The target is a YjbQ family protein from Anaerolineae, possibly a single domain of it, and the binder is a nanobody of 117 residues.

Target sequence: MVVTQEFHLSTEGYCDIHNITEAVAAAVQASGLNQGIATVFTPSATSAITTVEYESGMLADFEDFFERVAAQAWEYKHNQRWHDGNGFSHVRAALLGPSLSVPFTNKRLMLGTWQQIVFIDFDNRRRSRKVIIQLIGD

Starting nanobody: DVQLVESGGGVVQPGGSLRLSCVASGYISSFSSMGWYRQAPGKEREKVAHIYWGGTETYADSAKGRFTISRDESKNTVYLQMNSLRPEDTAAYYCRARFRSLIGIYWGQGTLVTVSS

This is the structural model for those sequences.
Amino acid sequence: MVVTQEFHLSTEGYCDIHNITEAVAAAVQASGLNQGIATVFTPSATSAITTVEYESGMLADFEDFFERVAAQAWEYKHNQRWHDGNGFSHVRAALLGPSLSVPFTNKRLMLGTWQQIVFIDFDNRRRSRKVIIQLIGD
Amino acid sequence: DVQLVESGGGVVQPGGSLRLSCVASGYISSFSSMGWYRQAPGKEREKVAHIYWGGTETYADSAKGRFTISRDESKNTVYLQMNSLRPEDTAAYYCRARFRSLIGIYWGQGTLVTVSS
């Protein structure tokens, strides 16, 4: 059984990190499935999905980390070609990845106690973003 | 409540200088990042300069060599020294901060910079 759902969120860009755990959990509940795999996907080259402990120190450390490994001010070939200044956002999104899979049983995500699903917008402007949640199970 | 208040904007001739200040007040913990963004009429908000917890400074290409970001941790203040100003620097300038003890991004109300002859 495959169930596909989606939701939208508004983002500020510049490593805007959103806790989307409740939205994914709501999709599992609404699916009518008892157990399976939830795939969470951002259909964008400038946003990413992962899990973290969603607390201010971790979010700060994450922003600092991405500045160290893919600095906004670096010279990106993407910027030279497209003149949009967001080459860093593409690199960061690709490093982290656009999706993850979370198993669920008894209609509940099998997340750790301190593990939250996050959507990260790396782009350099405000956006309306879509997140796709595709469930497979029974 | 945390507030960010910008000051130091004004009208200046091309080639002139301005120093912007942003003071954080209210509940204040260690900054994780502080920075300056600007929005010209009809354009999207863009990054100008940013300083991160580890001390790394970043600048937009249009600001490199002309603008300097700095901070005074004892006053919870960040500065933007703007030199060799050009008409294209005309914009509302906004302070942005993220704190290690708080969730979210905080923005100031903005201060207007006009560069005209």
């Amino acid at each position: 059984m495959v169930v596909t759902q989606e939701f939208h969120l508004s983002t500020e860009g510049y490593c805007d990190i959103h806790n989307i755990t409740e939205a994914v959990a709501a999709a599992v509940q609404a699916s009518g499935l008892n157990q399976g795999i939830a795939t969470v996907f951002t259909p964008s080259a400038t946003s990413a999905i992962t899990t973290v402990e969603y607390e201010s120190g971790m979010l700060a450390d994450f922003e600092d980390f991405f500045e160290r490994v893919a600095a906004q001010a670096w010279e990106y070939k993407h910027n030279q070609r497209w003149h949009d200044g967001n080459g860093f956002s593409h690199v960061r999104a690709a490093l982290l990845g656009p999706s993850l899979s979370v198993p669920f049983t008894n209609k509940r995500l099998m997340l750790g106690t301190w593990q939250q699903i996050v959507f990260i917008d790396f782009d350099n402007r405000r956006r309306s973003r879509k997140v796709i949640i595709q469930l497979i199970g029974d | 409540d945390v507030q960010l208040v910008e000051s130091g904007g004004g009208v200046v001739q091309p080639g002139g200088s301005l120093r912007l200040s942003c003071v954080a007040s209210g509940y204040i913990s260690s900054f994780s990042s502080m920075g300056w963004y600007r929005q010209a009429p009809g354009k999207e908000r863009e990054k100008v300069a940013h300083i991160y917890w580890g001390g790394t400074e970043t600048y937009a290409d249009s600001a490199k060599g002309r603008f300097t970001i700095s901070r005074d941790e004892s006053k919870n203040t960040v500065y933007l020294q703007m030199n060799s100003l050009r008409p294209e620097d005309t914009a509302a300038y906004y302070c942005r901060a993220r704190f290690r003890s708080l969730i979210g991004i905080y923005w100031g109300q903005g201060t207007l910079v006009t560069v005209s002859s």

The site centres on an acid-rich helical stretch of the target, from S56 to R68, bordered by residues 12 to 17 and by loops carrying Y54, E55, Q72 and R125. Numbering runs sequentially along each chain, without an antibody scheme. All structures and binding changes here are computed, and none is measured. Each variant is built on the incumbent, the best design so far, and replaces it only by improving on it.

We begin with G to S at position 54, in CDR2. The starting design has no reliable pose, so the glycine has no contacts to describe. The variant is predicted to bind better and becomes the incumbent. The serine makes no consistent contact, so the interface does not explain the gain.

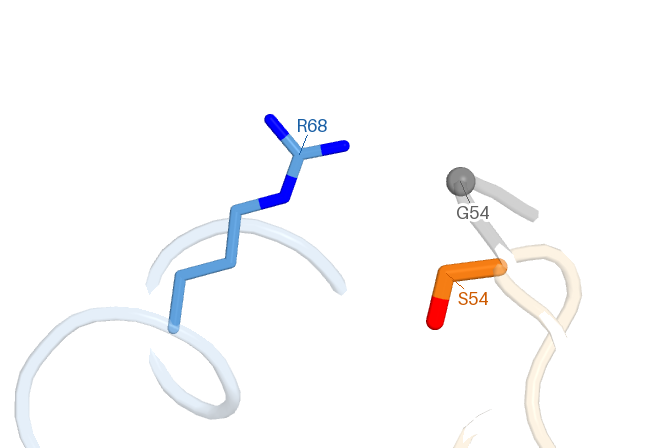
G to S at position 54 near target R68, with the old side chain gray, the new one orange and target residues blue. Only one of the repeated predictions is pictured each time, with dashes for its possible hydrogen bonds; some don't hold up in repeat predictions, and the text doesn't count them.

Next come H to W at position 50 and Y to R at position 52, both in CDR2. The histidine rests on target Y14, while the tyrosine lies against target E63 and E67 and hydrogen-bonds to Q72. The variant is expected to associate far less readily, and no convincing pose remains. Arginine might seem suited to these acids, but it removes a packing ring, and tryptophan may crowd its neighbours. Either could be responsible.

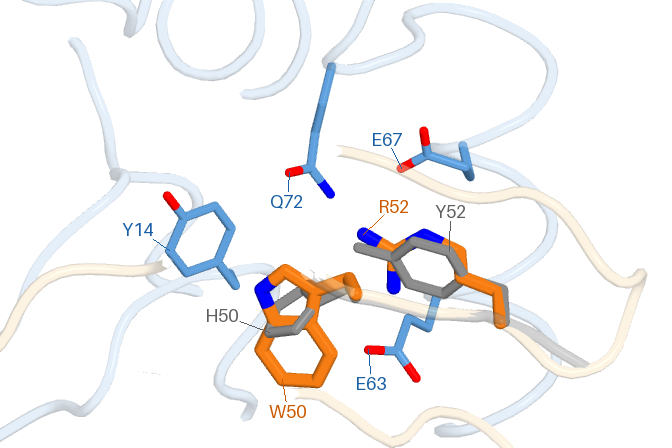
H to W at position 50 and Y to R at position 52, laid onto the earlier pose, with target Y14, E63, E67 and Q72.

In CDR3, S to T at position 101 alters a residue that only grazes target S56. With threonine included, the binder is predicted to track the incumbent closely, so serine stays. The contact remains marginal, and the extra methyl group apparently adds little.

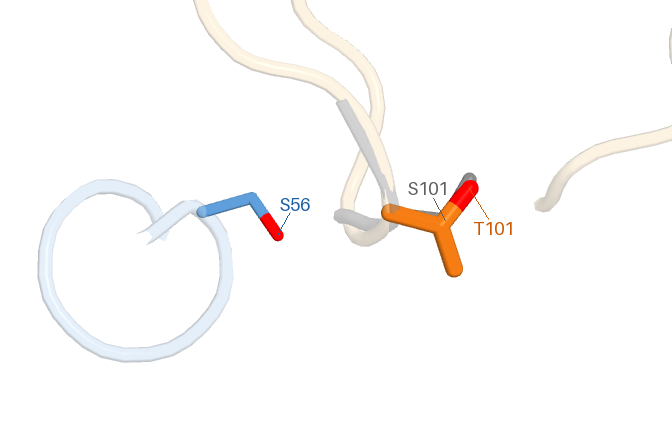
S to T at position 101, beside target S56.

I to L at position 105 replaces a CDR3 residue lying against target D16. The variant is predicted to bind better and is carried forward. Leucine reaches both D16 and E12 of the target, and the binder's framework R45 gains a salt bridge to E12. Moving the branch point outward probably improves the fit along this edge.

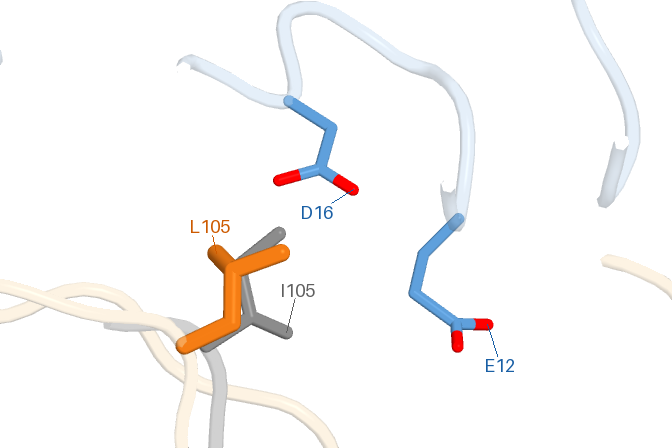
I to L at position 105, with target E12 and D16.

L to N at position 102, also in CDR3, changes a residue that brushes target S56. Modelled association is weaker than the incumbent's. Asparagine brushes S56 too, but contacts shift elsewhere: binder K47, Y52 and S54 gain some, while S32 and H50 lose theirs. The leucine may influence how the loop sits.

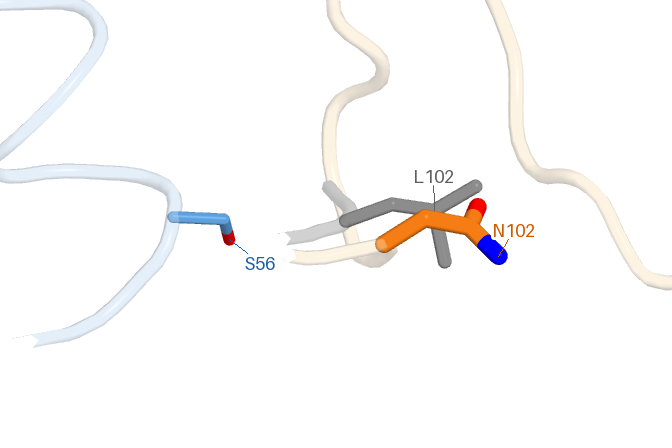
L to N at position 102, beside target S56.

R to T at position 98 replaces a CDR3 arginine that hydrogen-bonds to the backbone of target C15 and forms a salt bridge with E63. With threonine, the binder is expected to fall far behind the incumbent, and it has no dependable pose. A short, neutral side chain presumably cannot link these two parts of the site.

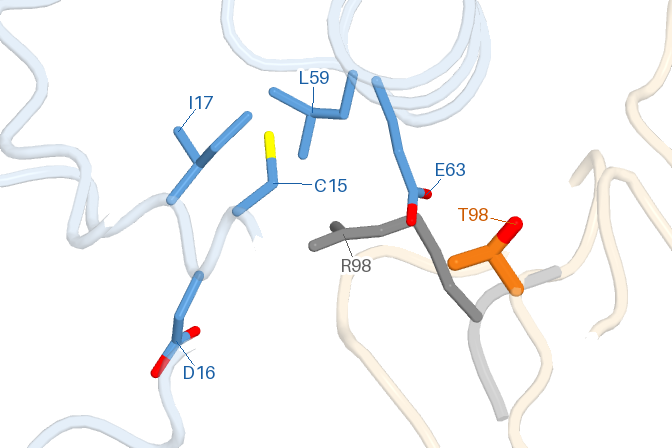
R to T at position 98, with target C15, D16, I17, L59 and E63.

W to V at position 53, in CDR2, comes with I to T at position 103, in CDR3. The tryptophan scarcely meets target D64, and the isoleucine sits against target Y54, E55 and S56. Predicted binding is far better, and both substitutions are kept. Valine nestles against A60 and D64, while threonine trades S56 for L59. In the binder's framework, E44 meets target R125 and R45 adds hydrogen bonds to E12 and Y14, although binder S32 and K47 lose contacts. Smaller side chains may let the nanobody seat better, but neither can be credited alone.

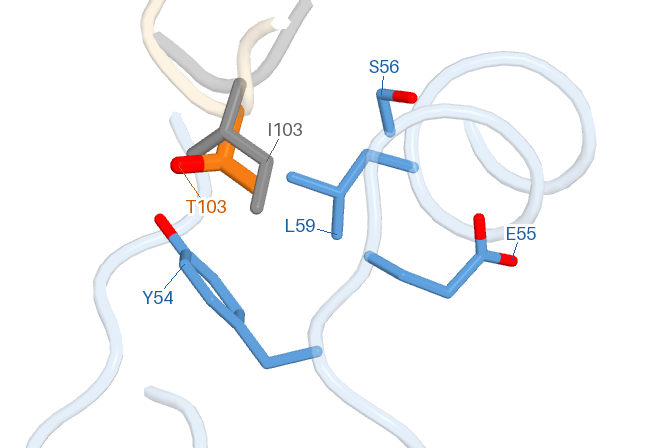
I to T at position 103, with target Y54, E55, S56 and L59.

In CDR1, S to E at position 33 alters a residue in light contact with target E63. The variant is expected to associate about as readily as the incumbent and is not adopted. Glutamate brings a like charge close to E63 at no evident cost, perhaps because it can turn toward solvent.

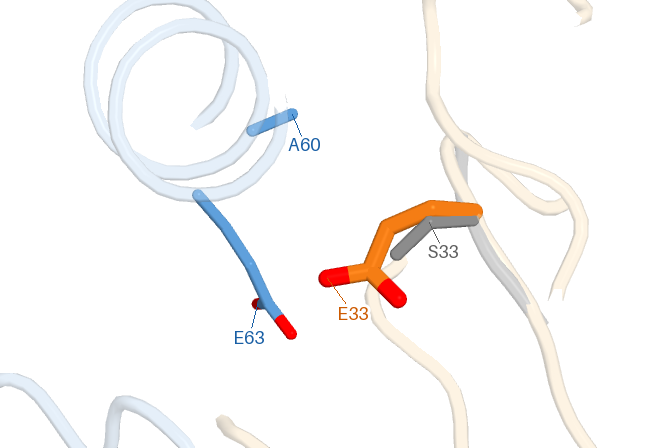
S to E at position 33, with target A60 and E63.

T to G at position 103 removes the side chain resting on target Y54, E55 and L59. With glycine, the binder is predicted to underperform by a wide margin. Only glancing contacts with S56 and L59 remain. This spot seems to need a side chain to fill it, and glycine may also loosen the loop.

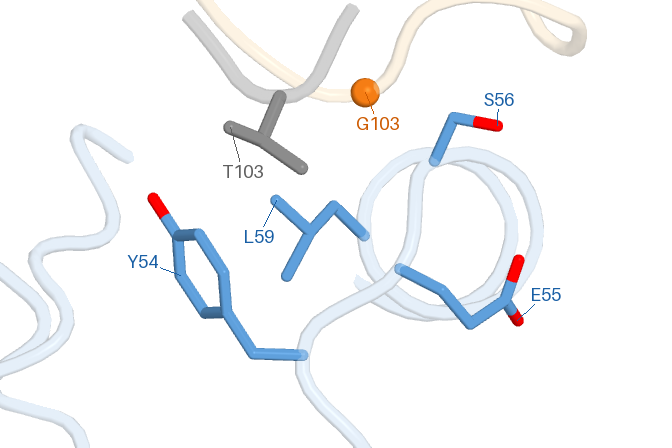
T to G at position 103, with target Y54, E55, S56 and L59.

S to Y at position 32, in CDR1, is paired with F to I at position 99, in CDR3. The old residues just reach target A60 and S56, respectively. The variant is predicted to bind better and becomes the incumbent. Tyrosine covers target S56, G57 and A60, whose small size leaves room for a ring, while isoleucine stays peripheral. Binder R98 now leans on L59 and E63, and binder S54 gains a backbone hydrogen bond to D64, though R100 loses one to S56. The ring is a plausible source of the gain, but it is not tested alone.

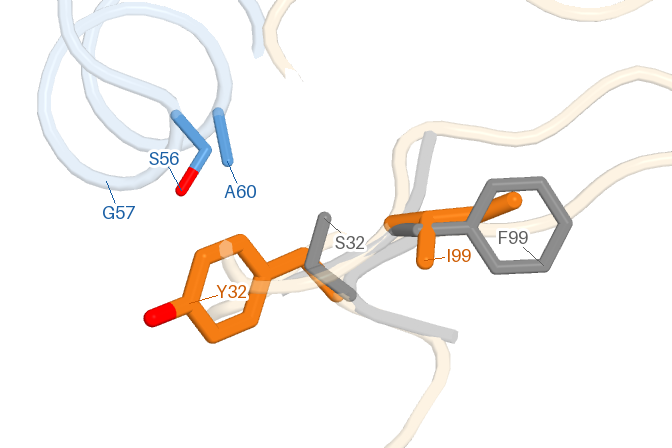
S to Y at position 32 and F to I at position 99, with target S56, G57 and A60.

I to N at position 99 changes that peripheral residue, which skims target S56. Computed association is far weaker. Asparagine skims S56 as well, but binder S33 and S54 lose hydrogen bonds to target E63 and D64. A hydrophobic residue here may support the binder's own loop structure.

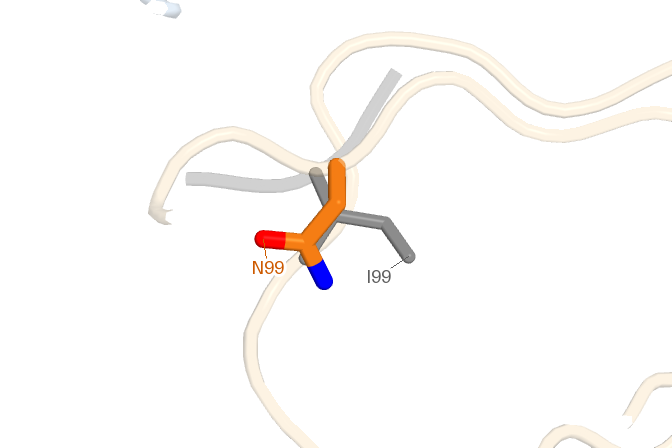
I to N at position 99, with no target residue close enough to draw.

I to L at position 99 alters the same faint contact with target S56. With leucine, the binder is expected to keep pace with the incumbent, and isoleucine stays. The contact is still faint, and a backbone hydrogen bond to S56 passes from binder S101 to R100. Hydrophobic character seems to matter more here than exact shape.

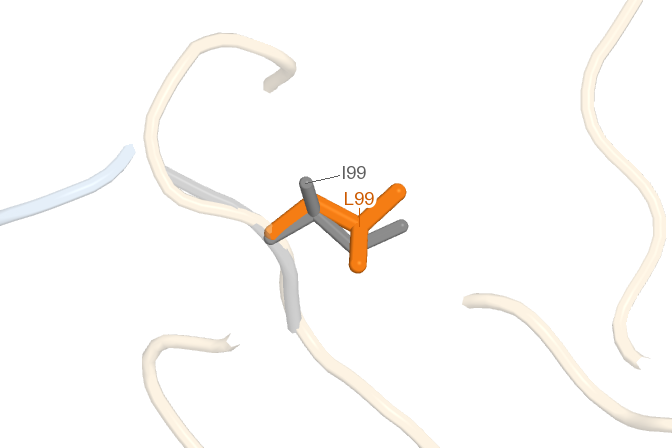
I to L at position 99, with no target residue close enough to draw.

Y to S at position 52 removes a ring that now spans target E63, D64 and E67 and hydrogen-bonds to E67. The variant is predicted to bind worse. Serine touches and hydrogen-bonds to D64 alone, and binder S54 and R98 each lose a contact. A hydroxyl apparently cannot replace the ring's coverage of the helix.

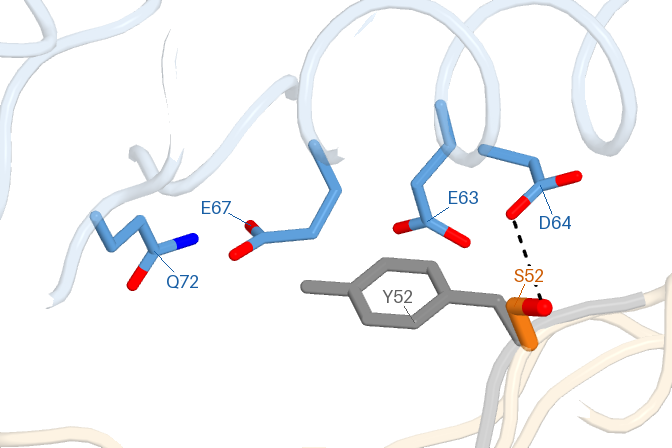
Y to S at position 52, with target E63, D64, E67 and Q72.

S to D at position 54 replaces a serine that by now hydrogen-bonds to target D64 and R68. The variant is expected to associate far less readily. Aspartate holds no stable contact, and binder S33, K47 and Y52 lose contacts too. Repulsion from D64 probably outweighs any attraction to R68.

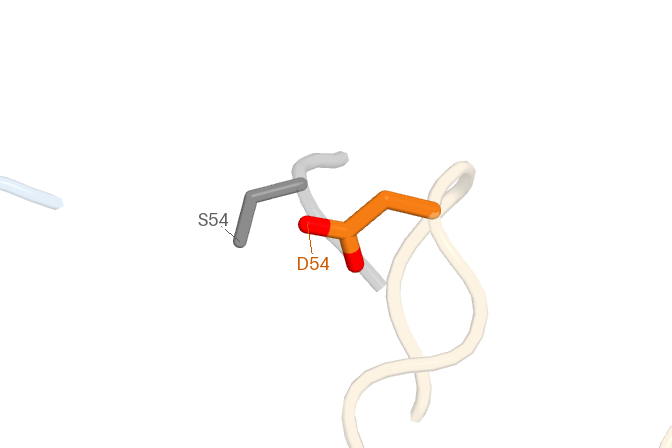
S to D at position 54, with the old binder laid onto the new pose and no target residue close enough to draw.

Y to Q at position 32 exchanges the ring covering target S56, G57 and A60. With glutamine, the binder is predicted to trail the incumbent badly. The new residue hydrogen-bonds to target A60, E63 and D64, but the pose shifts, and binder E44, R45 and K47 lose their links to R125, Y14 and E67. New contacts elsewhere do not compensate, which suggests that the ring helps hold a favorable orientation.

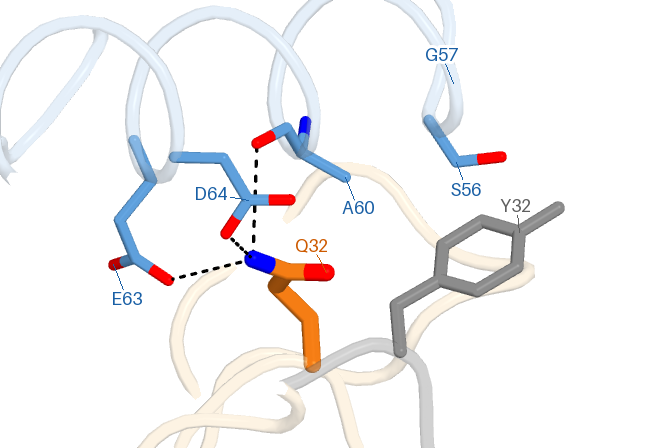
Y to Q at position 32, with target S56, G57, A60, E63 and D64.

V to Y at position 53 enlarges the residue tucked against target A60 and D64. Predicted binding is worse. Tyrosine contacts A60 and D61 instead, and binder S54 loses its backbone hydrogen bond to D64. The bulk may keep CDR2 from settling against the helix.

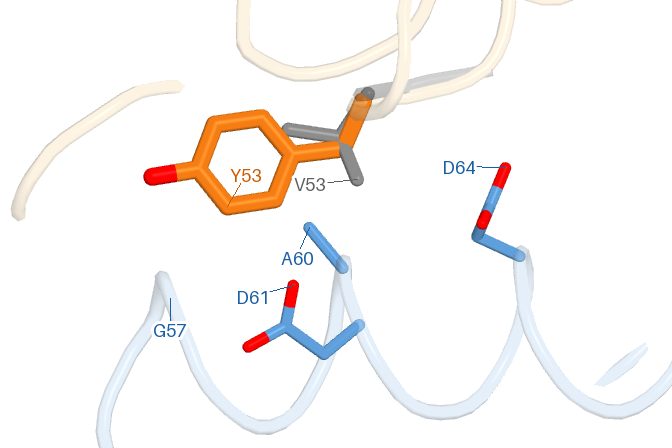
V to Y at position 53, with target G57, A60, D61 and D64.

Y to M at position 52 comes with R to S at position 98. The tyrosine spans target E63, D64 and E67, and the arginine engages target C15, L59 and E63. Modelled association is far weaker, with no credible pose. The effects cannot be separated, though each position has already suffered when changed alone.

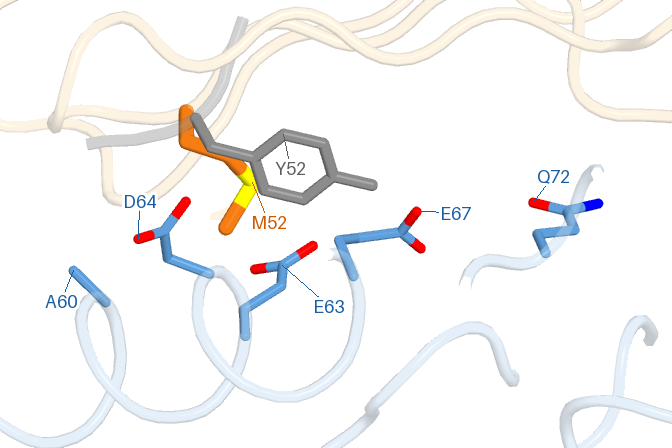
Y to M at position 52, with target A60, E63, D64, E67 and Q72.

The best design overall carries Y32, V53, S54, I99, T103 and L105. It has a confident modelled interface and is predicted to bind far better than the start.

Final sequence: DVQLVESGGGVVQPGGSLRLSCVASGYISSFYSMGWYRQAPGKEREKVAHIYVSGTETYADSAKGRFTISRDESKNTVYLQMNSLRPEDTAAYYCRARIRSLTGLYWGQGTLVTVSS

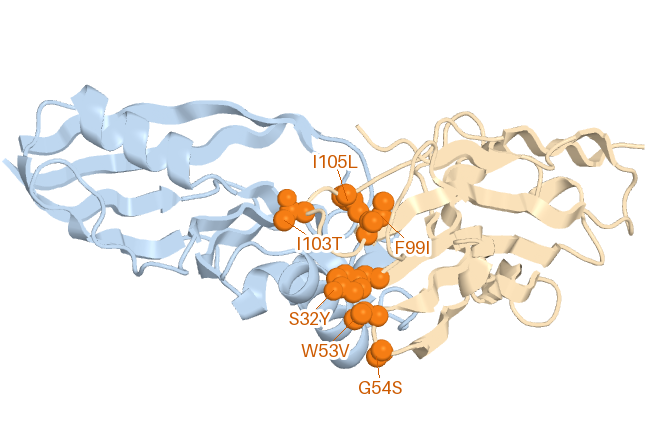
The final complex, with the target pale blue, the binder pale orange and side chains that differ from the start as orange spheres.

The predictions favor a binder that covers the target's acidic helix with well-placed rings and matching charges. Binder R98 links target E63 to the C15 backbone, Y52 lies across E63, D64 and E67, and Y32 covers the small residues near G57. Around these, the predictions favor a compact residue at binder position 53, serine at 54, a side chain such as threonine at 103, leucine at 105 and a hydrophobic residue at 99. Binder E44, R45, K47 and R96 add salt bridges, and Y37 and W107 rest on target Y14, though none of these is varied. Positions 33 and 101 tolerate the substitutions tried. The changes to avoid are shortening R98, removing either tyrosine ring at 32 or 52, and placing an aromatic ring at 53, aspartate at 54, glycine at 103 or asparagine at 99 or 102.